The target was an FtsK gamma domain-containing protein from Betaproteobacteria.

Target sequence: MIRGHDIDESIKGSRLDPLYQEARDLVLKGRHASISMVQRHLRIGYNHAARLLEAMEGDILGPQNASGVRQFLSTVTPPAAADRRTS

Starting antibody Fv, numbered sequentially along each chain: VH: EVQLQQSGPELVKPGASVKISCKASGYIFTDFYMNWVKQSHGKNLEWIGLILPIYDTIRYNQKFKGKATLTVDKSSRTAYMELLSLTSEDSAVYYCARRRRGSISMGVWGAGTTVTVSS VL: DIQMTQTTSSLSASLGDRVTISCRASQDIGFSFHWYQQKPDGTVNLLIFYTDDLESGVPSRFSGSGSGTDYSLTISNLEQEDIATYFCQQGFDDVDTFGGGTKLEIK

A model of the two together, with the target as the first chain:
């Protein structure tokens, strides 16, 4: 019981977060890394959404630039809606 | 396989309350949103609210605050919805619905629980 | 709240027909749009999520399209098992809302 709660807090906003895949798919479908989009769709707080986006660094997103924006990695092409159903 | 088993039909009197259950199997119960949806007269679907057990997150449609109370029992993998102060307008089929993996849509639905409020 | 309008409450079509069901949102909801099928016995299935992504196990004769405020579900080569009521739903804001449903019958 207590261990489950402690483990849950340690994974929050990481790649192990149950919400990670959902946030990742939102970013790909929306074609930009928007904290507010993730926050609104997942009904989570700002810091939680921001940490999920941070965890995407090295997966689908690059580091923040001088303007605070993250771009998709050059090896990532967000799928067209039709192409996503084949995976 | 993912399954949501809802409790059986309820026939209740006005002014009473009822608590219906949704027992989940085939997935990690705490990792997914559980939604509740009301269907009136076999037509109109209304979202009641959701619960995400891993973070103890509960959200209500404002329309149902004070009418519905959502809880979970993590050890039995069961979600509950209690409806208070029943009137004939609460007569409906109530569904639990688990979020789809990879989206926020409602990917797996229970069979529904019919609540009939009659004098 | 975002209103979802399905102006056609029922429609009849013949087996093998191509059928299009429309849904309109009261504001731009982007890709946060989904279709559900409710069979006559009450069983509800997700058909399409995020406008045009087909749920696993759903036949390829089902397809979704749309953007902004206007969305549609197309069923090609209509089959007997497609007799159902079809509901749209938006997930854009923090209150999910559904369309009123379109009941599909076979002539």
């Amino acid at each position: 019981m207590i261990r489950g709660h402690d483990i849950d807090e340690s994974i929050k906003g990481s790649r192990l977060d149950p919400l990670y895949q959902e946030a990742r798919d939102l970013v790909l479908k929306g074609r930009h890394a928007s904290i507010s989009m993730v926050q609104r769709h997942l009904r989570i707080g700002y810091n939680h959404a921001a940490r999920l986006l941070e965890a995407m660094e090295g997966d689908i997103l690059g580091p923040q630039n001088a303007s605070g924006v993250r771009q998709f990695l050059s090896t990532v092409t967000p799928p067209a809606a039709a192409d996503r159903r084949t995976s | 396989e993912v399954q949501l088993q809802q409790s059986g039909p309820e026939l209740v009197k006005p002014g009473a309350s009822v608590k219906i259950s949704c027992k989940a199997s085939g997935y990690i119960f705490t990792d997914f949103y559980m939604n509740w949806v009301k269907q009136s007269h076999g037509k109109n679907l209304e979202w009641i609210g959701l619960i995400l057990p891993i973070y103890d997150t509960i959200r209500y449609n404002q329309k149902f605050k004070g009418k519905a109370t959502l809880t979970v029992d993590k050890s039995s993998r069961t979600a509950y919805m209690e409806l208070l102060s029943l009137t004939s307008e609460d007569s409906a089929v109530y569904y639990c619905a688990r979020r789809r993996r990879g989206s926020i849509s409602m990917g797996v639905w229970g069979a529904g629980t019919t609540v009939t409020v009659s004098s | 709240d975002i209103q979802m309008t399905q102006t056609t409450s029922s429609l009849s079509a013949s087996l093998g027909d191509r059928v299009t069901i429309s849904c309109r949102a009261s504001q731009d909801i982007g890709f946060s749009f989904h279709w559900y099928q409710q069979k006559p016995d009450g069983t509800v299935n997700l058909l399409i999520f995020y406008t045009d992504d087909l749920e696993s196990g759903v036949p390829s004769r089902f397809s979704g399209s749309g953007s902004g405020t206007d969305y549609s579900l197309t069923i090609s080569n209509l089959e007997q098992e497609d007799i159902a009521t079809y509901f749209c739903q938006q997930g854009f804001d923090d209150v999910d809302t559904f369309g009123g449903g379109t009941k599909l019958e076979i002539k």

All structures and binding effects described here were predicted by computation, and none was measured in a laboratory.

## Design 1

VH G102Y with VL D93G was strongly disfavored by the calculation relative to the starting template. Both original residues made backbone-mediated hydrogen bonds, VH G102 to target E22 and VL D93 to target R43. The variant could not be placed reliably, so crowding by tyrosine and loosening of the loop by glycine were only possibilities.

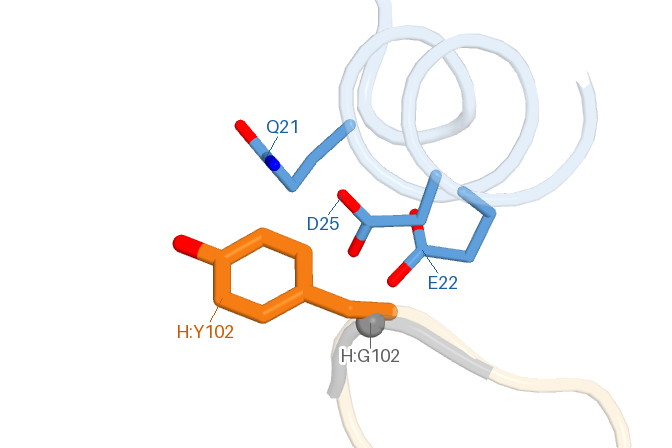
VH G102Y overlaid on the template pose near target Q21, E22 and D25, with the old side chain gray, the new one orange and target residues blue. Here and below, any dashes link polar atoms that lie close in one sampled model; the discussion ignores those that don't recur across predictions.

## Design 2

VH D31Y left predicted affinity essentially unchanged, and the template stayed. Aspartate and tyrosine both rested against target P18, suggesting that this CDR-H1 position did not need a charge.

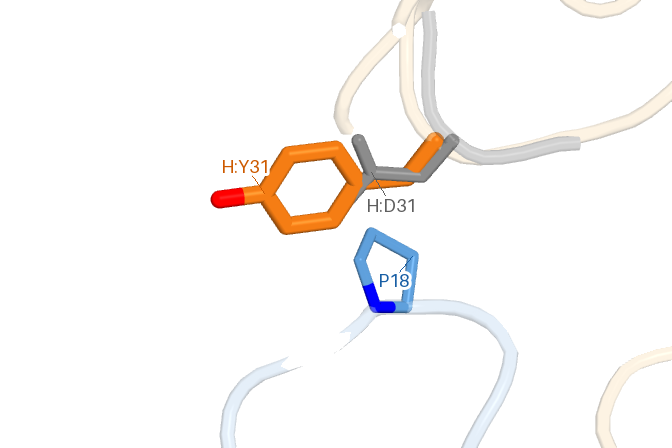
VH D31Y beside target P18.

## Design 3

Swapping in VH Y55E and R101H had a large negative predicted effect. VH Y55 had lain against target K12, D17 and H48 and hydrogen-bonded to D17, while VH R101 only grazed target E22. No dependable binding mode emerged. Glutamate may have suffered both from lacking a ring and from repelling target D17.

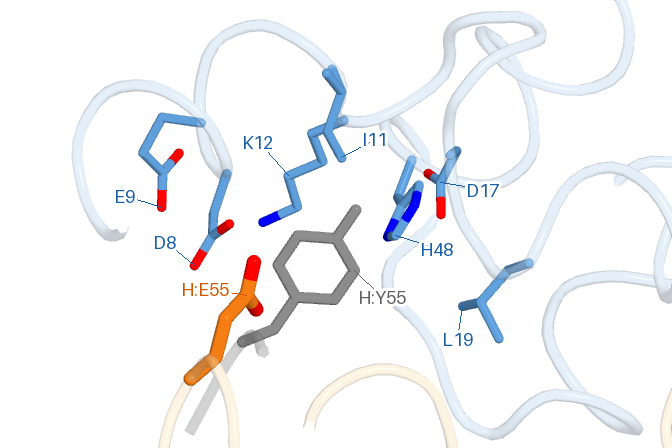
VH Y55E overlaid on the template pose near target K12, D17 and H48.

## Design 4

With VH I54L, VL F31S and VL F92L, the design was expected to be a much weaker binder. VH I54 had touched target D8 and P18, VL F31 covered target L26, K29, G30 and M37, and VL F92 leaned on target R40. The new placement was uncertain, but removing both rings plausibly cost nonpolar contact.

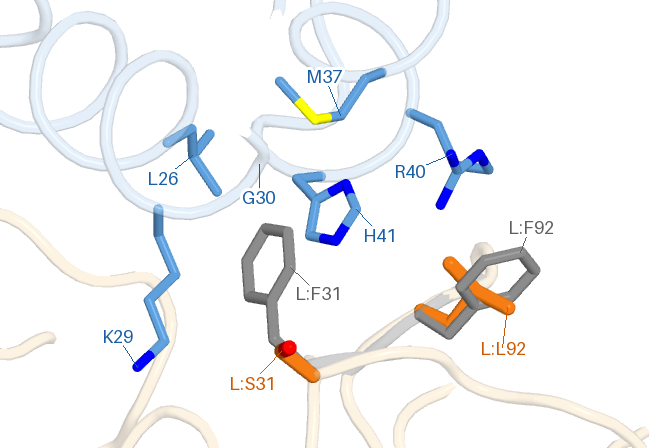
VL F31S and F92L overlaid on the template pose near target L26, M37 and R40.

## Design 5

The combination of VH R101K, VL F31S and VL D96G was far inferior by the score. Serine was a small, polar replacement for the ring over target L26 and M37, and glycine could not keep VL D96's salt bridge to target R43. Without a credible modelled complex, either loss remained a candidate.

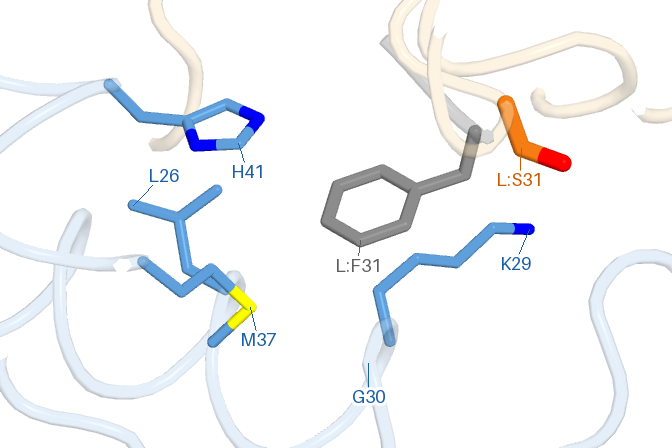
VL F31S overlaid on the template pose near target L26, K29 and M37.

## Design 6

Predicted affinity decreased sharply with VL F31I and L54H, and the binding orientation was unresolved. VL L54 had no consistent target contact, so suspicion fell on VL F31I. Isoleucine is hydrophobic but may have lacked the reach and flat face to cover target L26 and M37.

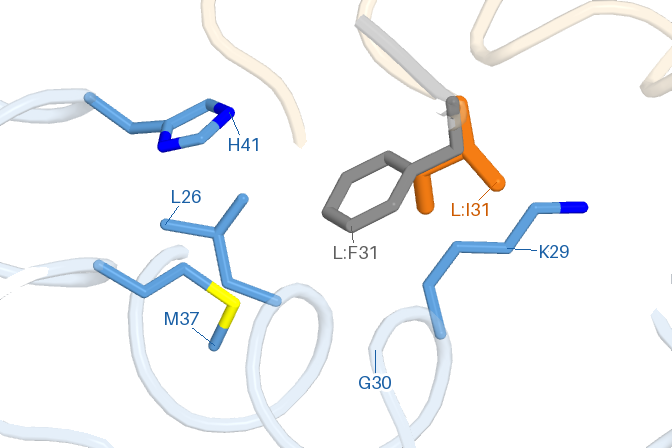
VL F31I overlaid on the template pose near target L26, K29 and M37.

## Design 7

VH D31Y, VH R99K and VL F33V together were heavily disfavored by the calculation. The first swap had been neutral alone. Lysine kept the charge with which VH R99 paired with target E22, and VL F33 had no persistent target contact. The variant lacked a trustworthy placement, and the old contacts did not explain the drop.

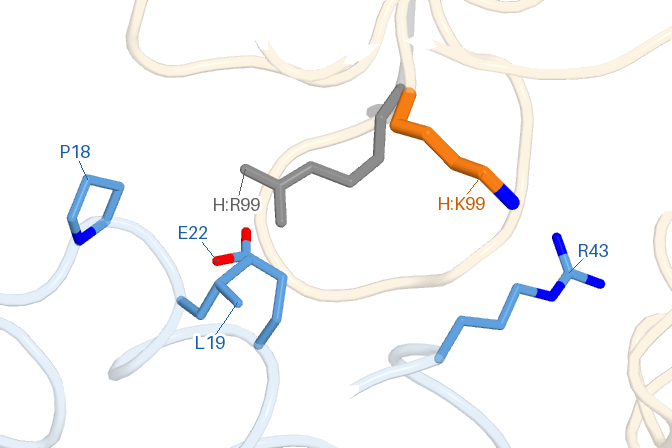
VH R99K overlaid on the template pose near target L19 and E22.

## Design 8

For VH Y55A, R99S and R100H, the predicted effect was strongly negative. The swaps removed the ring beside target K12, D17 and H48, the arginine paired with target E22, and another that brushed E22. No convincing complex was obtained, and the three effects could not be separated.

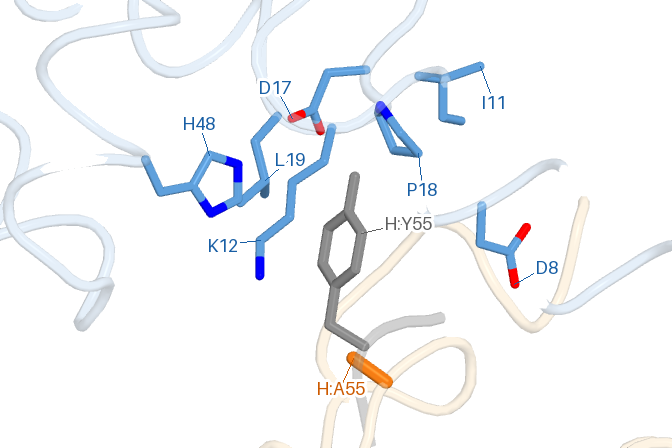
VH Y55A overlaid on the template pose near target K12, D17 and H48.

## Design 9

VH I54V with VL Y50D and D53A was expected to bind far more weakly, and its position on the target was unclear. VL Y50 had rested on target L26 and K29, and VL D53 formed salt bridges with target K29 and R84. Losing these may have mattered, as may shortening VH I54 beside target P18.

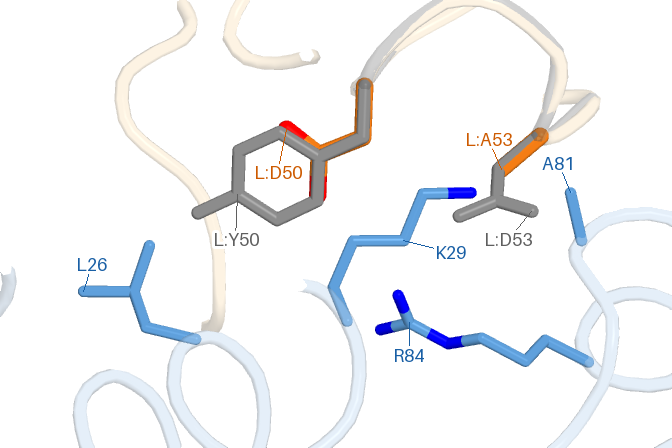
VL Y50D and D53A overlaid on the template pose near target L26, K29 and R84.

## Design 10

VH Y55D, VH R101T and VL D94F brought a large decrease in predicted affinity, with no well-defined complex. VH R101 and VL D94 had only skimmed target E22 and R43, respectively. The likeliest cause was trading the VH Y55 ring for an acid next to target D17.

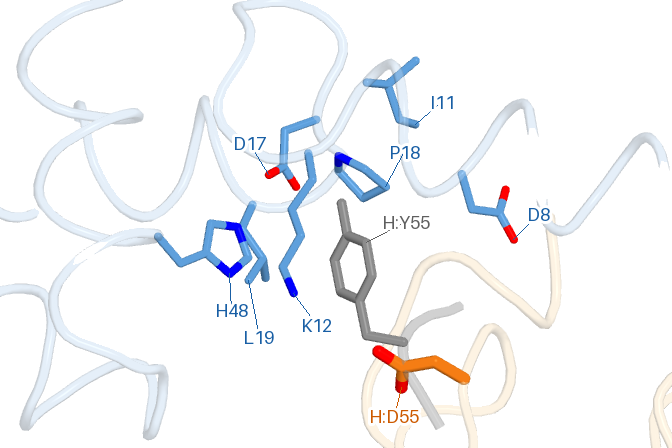
VH Y55D overlaid on the template pose near target K12, D17 and H48.

## Design 11

The design carrying VH D31Y, T57Y and R59W was superior by the score and became the template. VH T57 had made no lasting contact, whereas tyrosine hydrogen-bonded to target K12 and H48 and nestled against I44 and H48. VH W59 exchanged arginine's hydrogen bond to the target R43 backbone for close contact with that residue, a natural pairing of ring and cation. VH Y31 still touched target P18 and had been neutral alone, so the gain probably came from one or both CDR-H2 swaps.

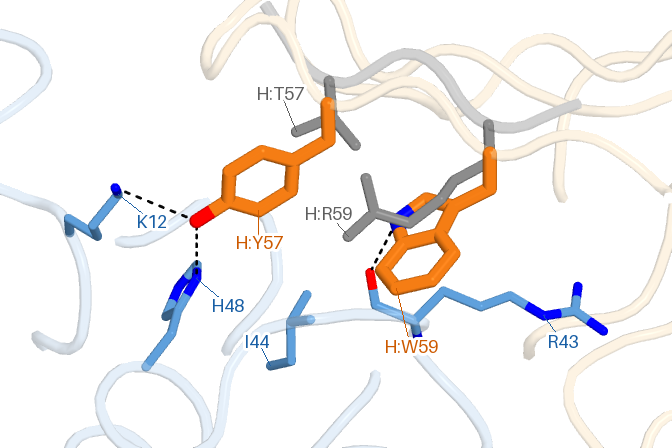
VH T57Y and R59W with target K12, R43, I44 and H48.

## Design 12

VL D94Y increased predicted affinity and was carried into the template. Aspartate had hardly reached target R43, but tyrosine lay against target R40 and R43 and made a backbone-mediated hydrogen bond to R43. VH S103 also gained a backbone hydrogen bond to target E22. Covering the long arginine side chains apparently counted for more than a distant opposite charge.

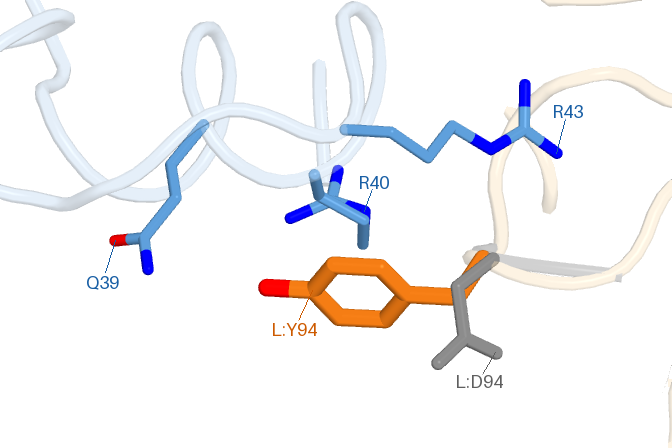
VL D94Y with target Q39, R40 and R43.

## Design 13

Together, VH Y31L, VH L50I and VL Y94M had a negative predicted effect. VH L31 kept the contact with target P18, and VL M94 kept those with target R40 and R43. However, VH I50 scarcely reached R43, and contacts from VH R99 to target E22 and VL Y50 to target L26 were lost. The fit seemed looser, though no single swap could be blamed.

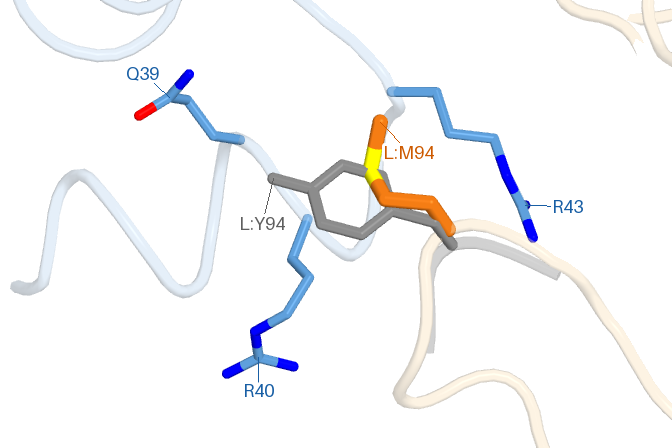
VL Y94M with target Q39, R40 and R43.

## Design 14

VH D56E with R99N was favored by the calculation, and both entered the template. The longer glutamate reached target R3, where aspartate had no regular contact, and framework VH W47 gained contact with target R43. Asparagine gave up the salt bridge to target E22, and VH S103 lost its hydrogen bond there. The salt bridge was evidently dispensable in this background, although the contacts only partly explained the gain.

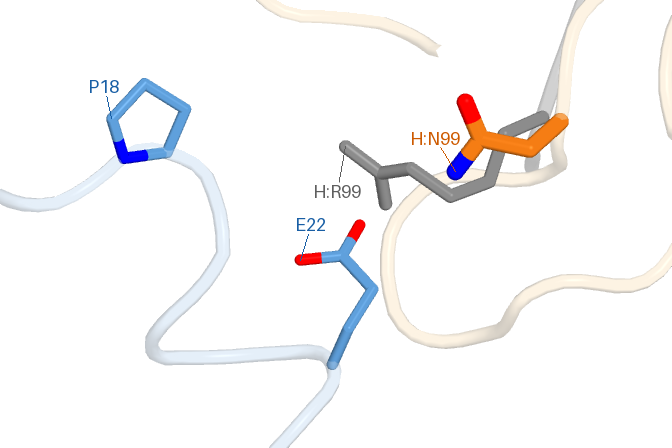
VH R99N near target P18 and E22.

## Design 15

A much weaker binder was expected from VH G102I, VH I104N and VL F31T. VH I102 lost the backbone hydrogen bond to target E22, and VH N104 replaced nonpolar contact with target H41 by a hydrogen bond to its backbone. VL T31 only grazed target K29, while VL Y50 and D52 lost their polar bonds to K29 and VL Y50 left target L26. The light chain's hold on this helix appeared to have loosened.

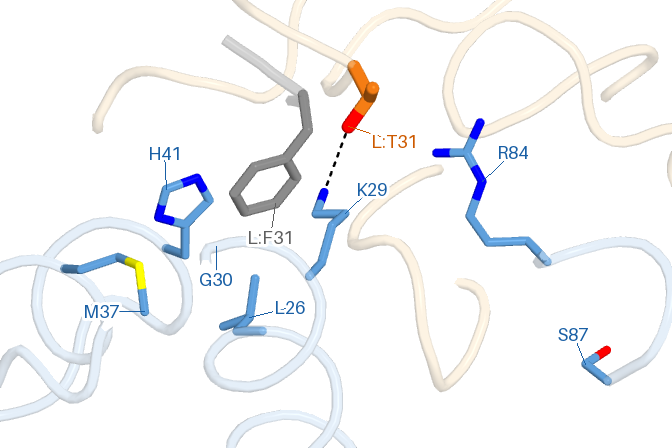
VL F31T near target L26, K29 and M37.

## Design 16

VH G102F paired with VL G30I was far inferior by the score. VH F102 kept the backbone bond to target E22 and reached Q21, and VL F31 gained target H41, while VL I30 lost a marginal contact with target S87. Elsewhere, VH W47 left target R43, and VL Y50 and D52 again lost their polar bonds to target K29. Bulk at either former glycine may have shifted the fit.

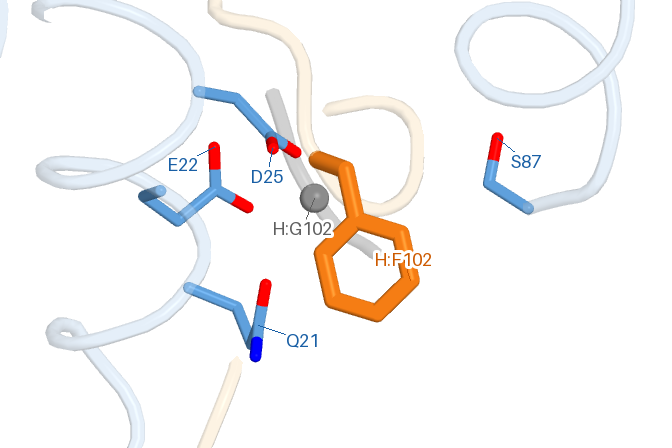
VH G102F near target Q21, E22 and D25.

## Design 17

VH Y55W with S103T made no appreciable predicted difference, so the template was kept. Tryptophan still covered target K12, D17 and H48, added P18, and hydrogen-bonded to the D8 backbone instead of D17. VH T103, like serine, only brushed target E22. A ring at VH 55 seemed to matter more than its particular hydrogen bond.

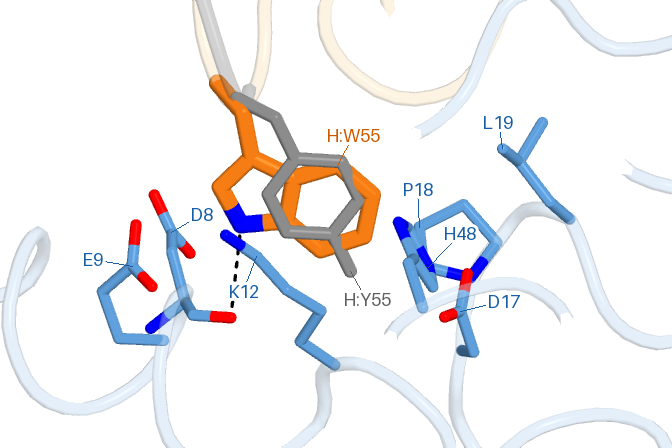
VH Y55W with target D8, K12, D17, P18 and H48.

## What the predictions favored

Design 14 was the best overall and was expected to be a much stronger binder than the start. It carried VH D31Y, D56E, T57Y, R59W and R99N, plus VL D94Y.

Final sequence: VH: EVQLQQSGPELVKPGASVKISCKASGYIFTYFYMNWVKQSHGKNLEWIGLILPIYEYIWYNQKFKGKATLTVDKSSRTAYMELLSLTSEDSAVYYCARNRRGSISMGVWGAGTTVTVSS VL: DIQMTQTTSSLSASLGDRVTISCRASQDIGFSFHWYQQKPDGTVNLLIFYTDDLESGVPSRFSGSGSGTDYSLTISNLEQEDIATYFCQQGFDYVDTFGGGTKLEIK

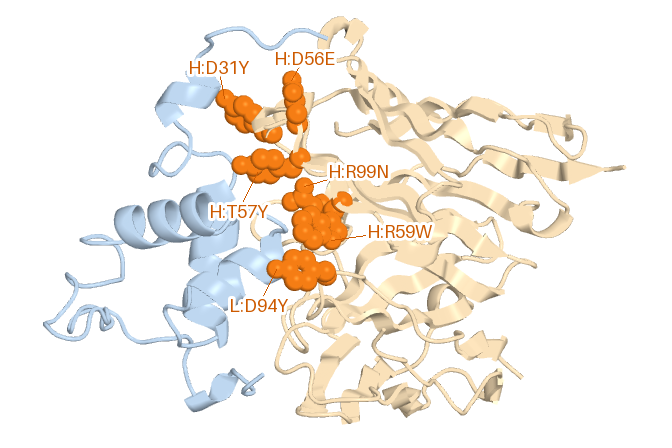
The final complex, with the target pale blue, the binder pale orange and side chains that differed from the start as orange spheres.

The predictions favored aromatic side chains at VH 55 and 57 around target K12, D17 and H48, and at VH 59 and VL 94 beside target R43. Phenylalanine at VL 31 and tyrosine at VL 50 covered the target helix bearing L26 and K29, while VH Y33 and L52 met target L19. The best design also kept acids at VL 52 and 53 for target K29 and at VL 96 for target R43, but needed no arginine at VH 99.

The swaps to avoid were nonaromatic residues at VL 31, acids or alanine at VH 55, and bulky replacements for VH G102. Each came only alongside other swaps, but every design containing one was strongly disfavored by the calculation.